Client: My target is Coil containing protein: MNLYLISQDENTDYDTYDSAIVAAENDKEAVMIHPDGDGAEWGGRYSAWASNPINVTATEIGKADKSVEKGIVLTSFNAG

The starting design is a 74-residue minibinder: MRRRLSRRLRETGSNGSYLDVRAVREGDRYRVSLEVKVTSPRRVRVAPASGFEVYEEALDEIFRLAEKAARLLR

Here is the predicted structure of the unmutated complex.
Amino acid sequence: MNLYLISQDENTDYDTYDSAIVAAENDKEAVMIHPDGDGAEWGGRYSAWASNPINVTATEIGKADKSVEKGIVLTSFNAG
Amino acid sequence: MRRRLSRRLRETGSNGSYLDVRAVREGDRYRVSLEVKVTSPRRVRVAPASGFEVYEEALDEIFRLAEKAARLLR
């Protein structure tokens, strides 16, 4: 399993995420992970992230042991 | 062949939250662990975990994110 930095610059308002570190099997899975977690709505009225996974960039930054749970490891949130 | 602490961020918040990120050099890579207690899910989301091995060139970026998270704990 790999470790990715996911980032976006589409939504730079207050109270948004600019990036996060996630554990995922590949970059296609990584861009589908929303920093608000499972069930988060993409592109909603109060969205804190990109409107669509196509606007997210994933960069491999390392490896995660098999025991690590997939998903969010650490988020970068811009509080207003 | 001893592991050596290469970099650490530790921050304690006002409500009992804390974040402790440690990087230990193991050859040409860094082994990174996060210890965390977080009470604000939208502000700081950190999964407590060990078992990350990060590329040397990525270490600064990981700590940049960790430092931002630590400021939100205050």

How does it sit?

Consultant: All structures and binding effects here come from computation, not from experiments. Binder strand 4 pairs with target V73 and T75, while strand 5 and its flanking loops pair with target I61, K63 and D65. The binder's helix lies across the target's sheet, covering L5, I21 and S76. Each step is compared with the reference, the best design so far.

Client: What about R45->Y/R64->H/L72->F?

Consultant: Binder R45, in strand 4, hydrogen-bonds to target P35 and T75. On the helix, R64 grazes target S19 and L72 rests on target F77. The step is predicted to be tolerated, with no gain. Y45 bonds to target D36 instead, H64 makes no stable contact, and F72 adds target A79, while some strand pairing disappears. Gains and losses may cancel.

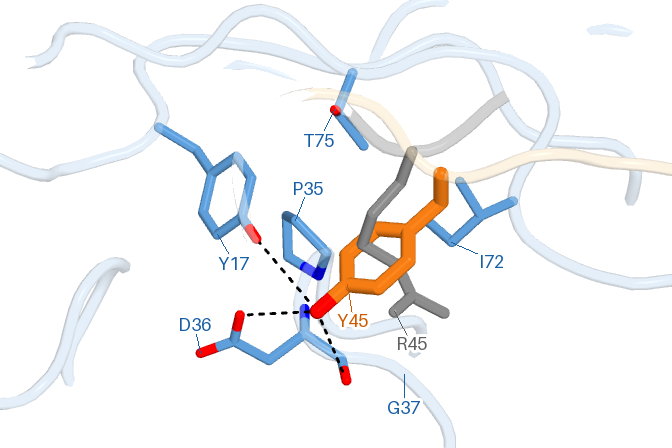
R45->Y near target P35, D36 and T75, with the old side chain gray, the new one orange and target residues blue. The close-ups each come from a single predicted structure, whose polar contacts are dashed; the discussion ignores those that don't recur across predictions.

Client: And F52->A/A58->I/L65->M?

Consultant: Binder F52, in strand 5, covers target L3, A64, V68 and V73. In the helix, A58 meets target I61, and L65 sits among target L5, A20, I21, L74 and S76. This is expected to hurt badly. The binder shifts, A52 leaves its patch, I58 only brushes target I61, and M65 loses target L74. Uncovering that hydrophobic patch plausibly contributes.

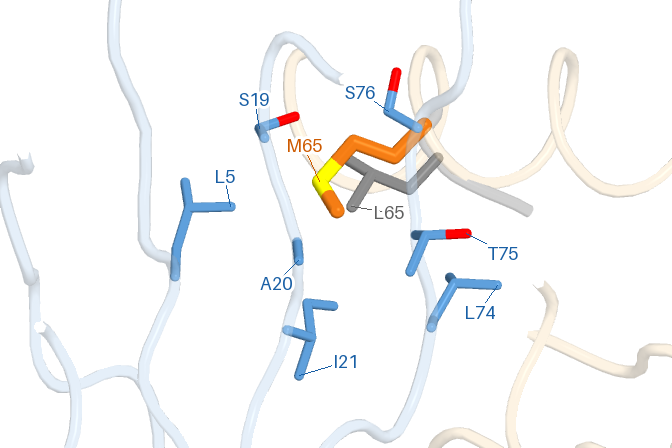
L65->M among target L5, A20, I21 and S76.

Client: How about V46->I/I62->L?

Consultant: Binder V46, in strand 4, touches target L74, and helix residue I62 touches target I21 and I61. Predicted binding is essentially unchanged. I46 keeps its partner and L62 retains only target I21, suggesting some latitude for similar aliphatic side chains.

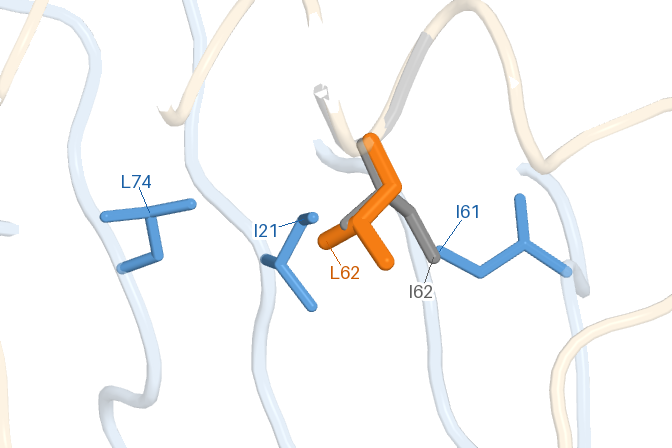
I62->L beside target I21 and I61.

Client: What if we take R43->Y/V46->I?

Consultant: Binder loop residue R43 lies against target F77, and V46 against target L74. The pair is predicted to be neutral. Both contacts survive, probably because a ring can cover phenylalanine much as arginine does.

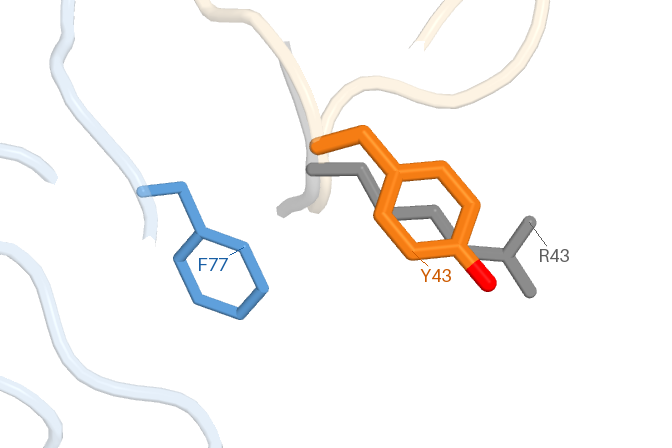
R43->Y next to target F77.

Client: What does F52->W/A66->R do?

Consultant: Binder F52 fills the patch around target L3 and V73, while helix residue A66 hardly reaches target L74. The prediction is severely damaging. W52 loses target V68, R66 stays marginal, and binder L34 and I62 each lose a contact. Tryptophan may be too bulky, though the new charge could also matter.

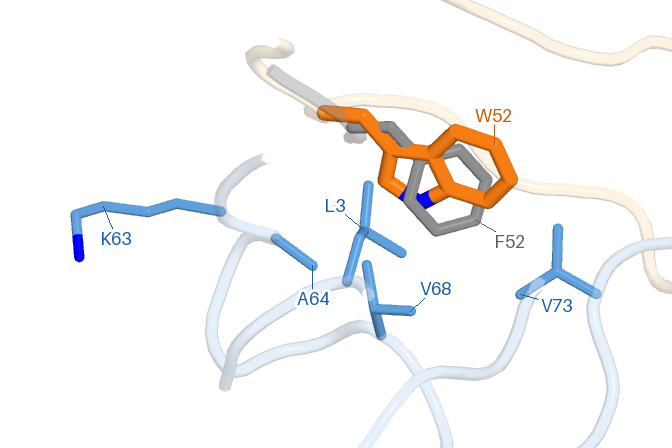
F52->W by target L3, A64, V68 and V73.

Client: And Y55->H/L65->W?

Consultant: Binder loop residue Y55 hydrogen-bonds to target E60 and pairs with target I61; L65 occupies the site around target I21. These mutations are expected to hurt greatly. No reliable binding arrangement emerges, so new contacts cannot be described. Crowding by tryptophan is one possible cause.

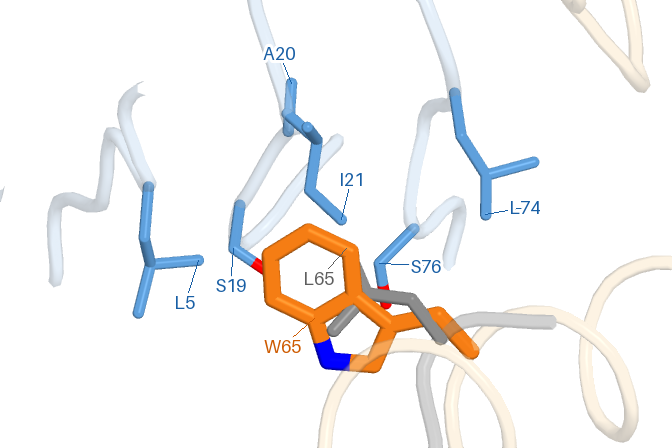
L65->W with target L5, A20, I21 and L74.

Client: What about R42->P/Y55->R?

Consultant: Binder loop residue R42 forms a salt bridge with target D36 and a backbone bond to target Y17. Y55 lies along target E60 to G62. Both changes together are predicted to be tolerated. P42 loses its contacts, R55 bonds to the backbone of target E60, and binder V54 picks up target I61, perhaps compensating. The reference stays.

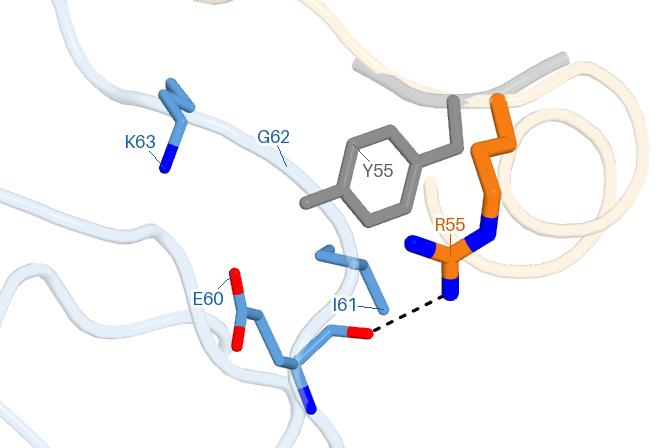
R42->P's companion mutation, Y55->R, beside target E60, I61 and G62.

Client: How does F52->M/I62->V fare?

Consultant: Binder F52 spans target L3, A64, V68 and V73, and I62 bridges target I21 and I61. This step is expected to help and becomes the reference. M52 keeps target L3 and V73, V62 keeps target I21, and binder A49 now meets target V68. Slimmer hydrophobic side chains may seat better, even though binder R31 loses its salt bridge to target D65. Neither mutation can be credited alone.

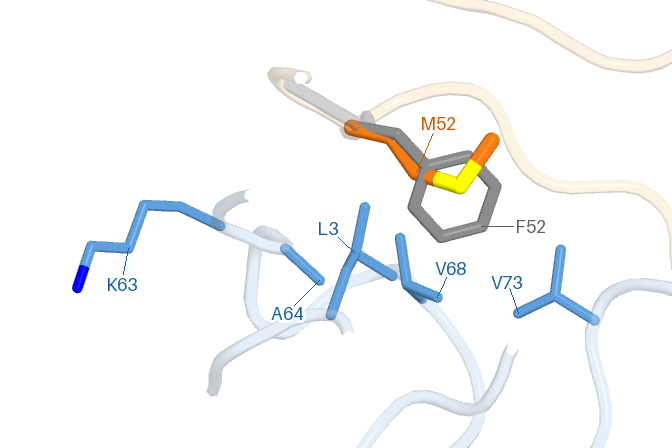
F52->M near target L3, V68 and V73.

Client: And G13->K/Y30->W?

Consultant: Binder G13 and Y30, in strands 1 and 3, have no consistent target partners. The combination is predicted to be advantageous and is carried forward. Neither new residue holds a target contact, so the interface offers no explanation; an effect on the binder's fold is conceivable.

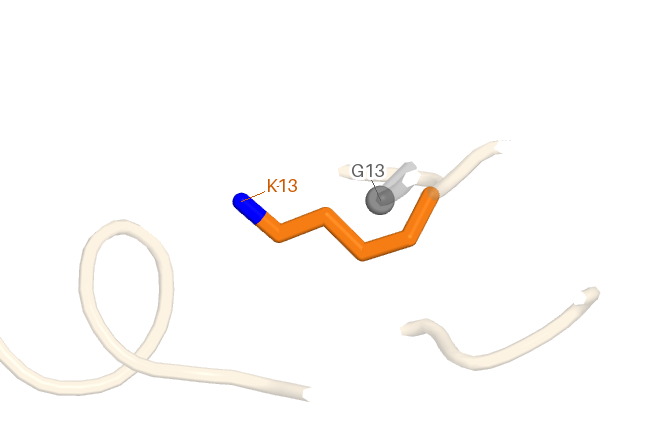
G13->K, with no target residue close enough to draw.

Client: What about A49->V/L65->F?

Consultant: Binder loop residue A49 touches target V68, and L65 now contacts target L5, A20, I21 and S76. The step is expected to hurt. V49 adds target V73 and F65 adds target S19, L74 and T75, but binder E61 leaves target L5. The extra bulk may displace the helix despite touching more residues.

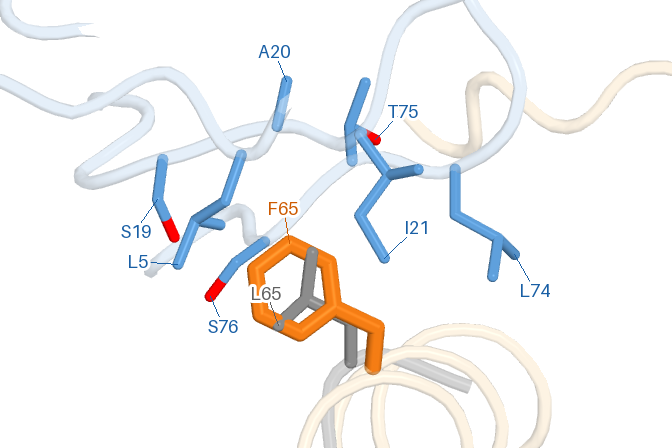
L65->F among target L5, I21, L74 and S76.

Client: And A49->L/E61->Y/L72->M?

Consultant: Binder A49 meets target V68, while helix residues E61 and L72 meet target L5 and F77, respectively. Here the predicted damage is large. All three keep their partners, but binder L65 loses target L5 and binder S50 loses a bond to target S67. Crowding is possible, though these changes hardly explain so big a drop.

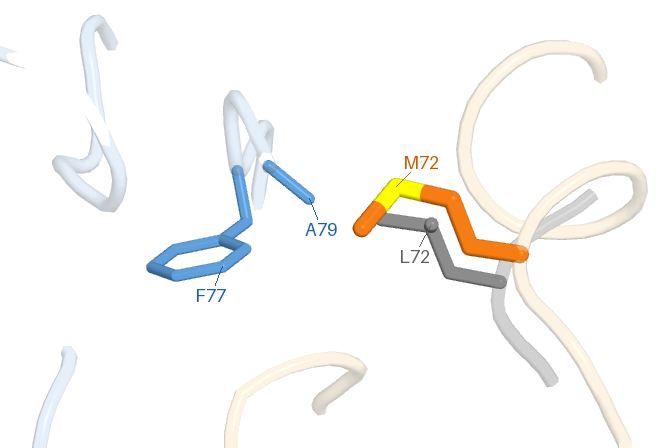
L72->M near target F77 and A79.

Client: How about R10->A/S14->R/Y55->P?

Consultant: Binder R10, in strand 1, and loop residue S14 have no lasting target contacts; Y55 pairs with target I61. The trio is predicted to be damaging. A10 and R14 remain off the interface, and P55 just skims target I61. Proline lacks a backbone NH and restricts the loop, which may explain why it fares worse than the earlier arginine.

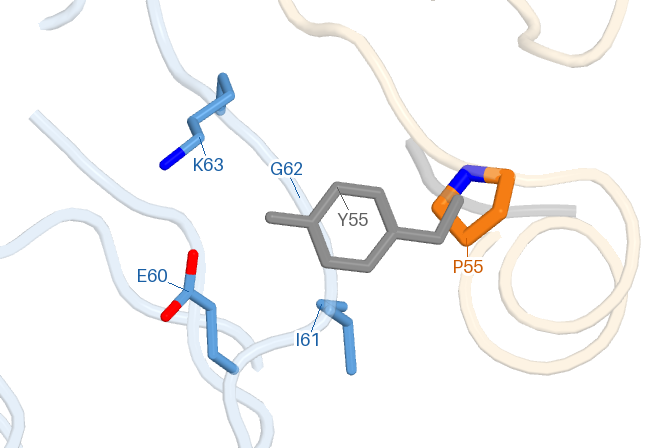
Y55->P alongside target E60, I61 and G62.

Client: What does E35->R/R43->H do?

Consultant: Binder E35, in strand 3, has no regular target partner. R43 touches target F77 and now bonds to the backbone of target D15. No real change in binding is expected. R35 stays uninvolved, while H43 keeps target F77 and trades D15 for Y17, apparently an even exchange.

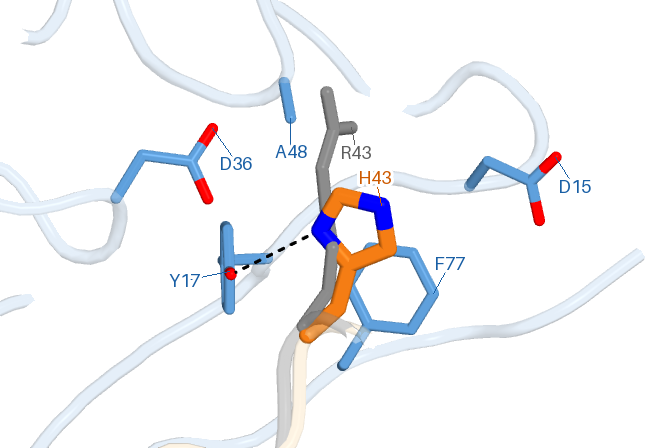
R43->H near target D15, Y17 and F77.

Client: And S6->R/V36->A/R43->H?

Consultant: Binder S6 and V36, in strands 1 and 3, make no persistent target contact; R43 again meets target D15 and F77. This is predicted to be advantageous, giving a new reference. H43 touches target F77 and bonds through its backbone to target T75, while R6 and A36 stay off the interface. Since histidine brought no gain alongside E35->R, the other mutations may contribute indirectly.

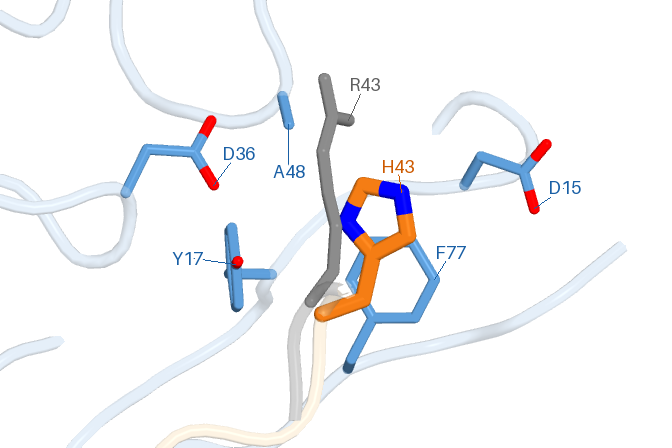
R43->H with target Y17, D36 and F77.

Client: What about L34->R/V62->Y?

Consultant: Binder L34, in strand 3, lightly contacts target V73 and L74, and V62 sits on target I21. The pair is expected to hurt. R34 bonds to the backbone of target V73 and Y62 adds target L74, but binder R45 loses its backbone bonds to target T75. The larger side chains may pry the paired strands apart.

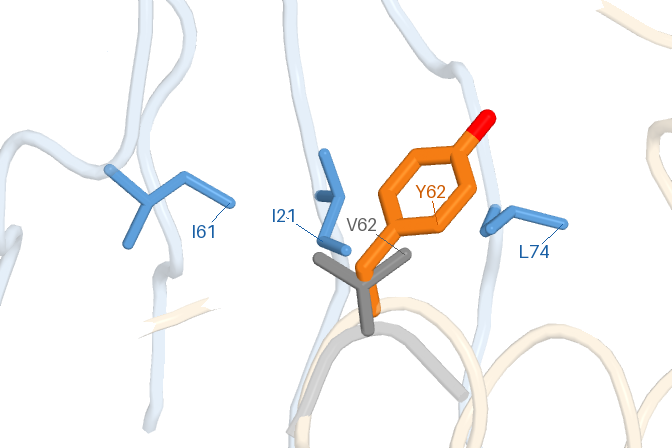
V62->Y by target I21, I61 and L74.

Client: And M52->N/K68->L/L72->S?

Consultant: Binder M52 covers target L3 and V73. Helix residue K68 forms a salt bridge with target D18 and hydrogen bonds with target S76 and N78, while L72 covers target F77. The predicted effect is damaging. N52 and S72 bond to the backbones of target D65 and F77 but give up hydrophobic packing, and L68 loses the polar network. Each probably mismatches its surroundings.

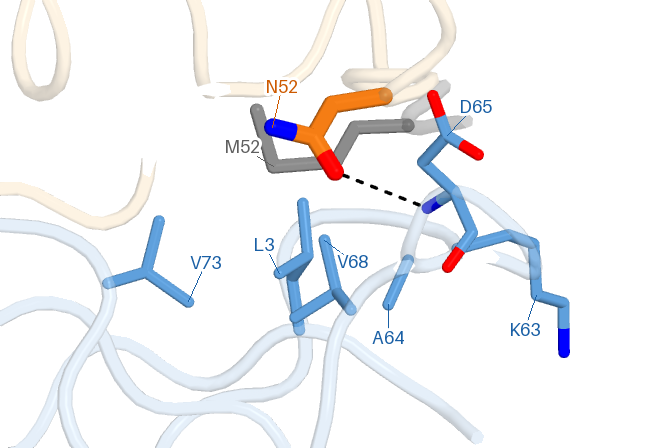
M52->N near target L3, D65 and V73.

Client: Which design is best overall?

Consultant: The one carrying S6->R/G13->K/Y30->W/V36->A/R43->H/F52->M/I62->V, predicted to bind far better than the start, with a confidently modelled interface: MRRRLRRRLRETKSNGSYLDVRAVREGDRWRVSLEAKVTSPRHVRVAPASGMEVYEEALDEVFRLAEKAARLLR

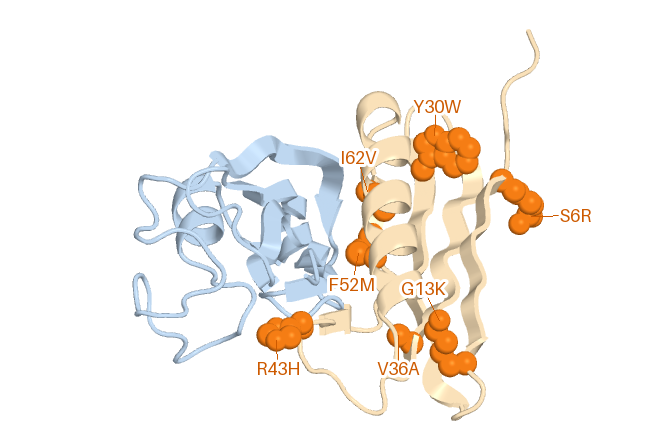
The final complex, with the target pale blue, the binder pale orange and side chains that differ from the start as orange spheres.

Client: So what does this target want?

Consultant: The predictions favor preserving backbone pairing along both edges: binder R45 and A47 with target T75 and V73, and binder G51, E53 and Y55 with target D65, K63 and I61. Between them, they favor moderate hydrophobic side chains on the binder: methionine at 52 over target L3 and V73, valine at 62 on target I21, leucine at 65 by target L5, valine or isoleucine at 46, and a small alanine at 49. They also favor keeping binder K68 for target D18, S76 and N78, and covering target F77 from binder positions 43 and 72, where rings are tolerated.

Mutations come in groups, so individual blame is uncertain. Still, the predictions argue against alanine, asparagine or tryptophan at binder position 52, proline at 55, enlarging 49, aromatics at 62, and replacing L65 with methionine or an aromatic.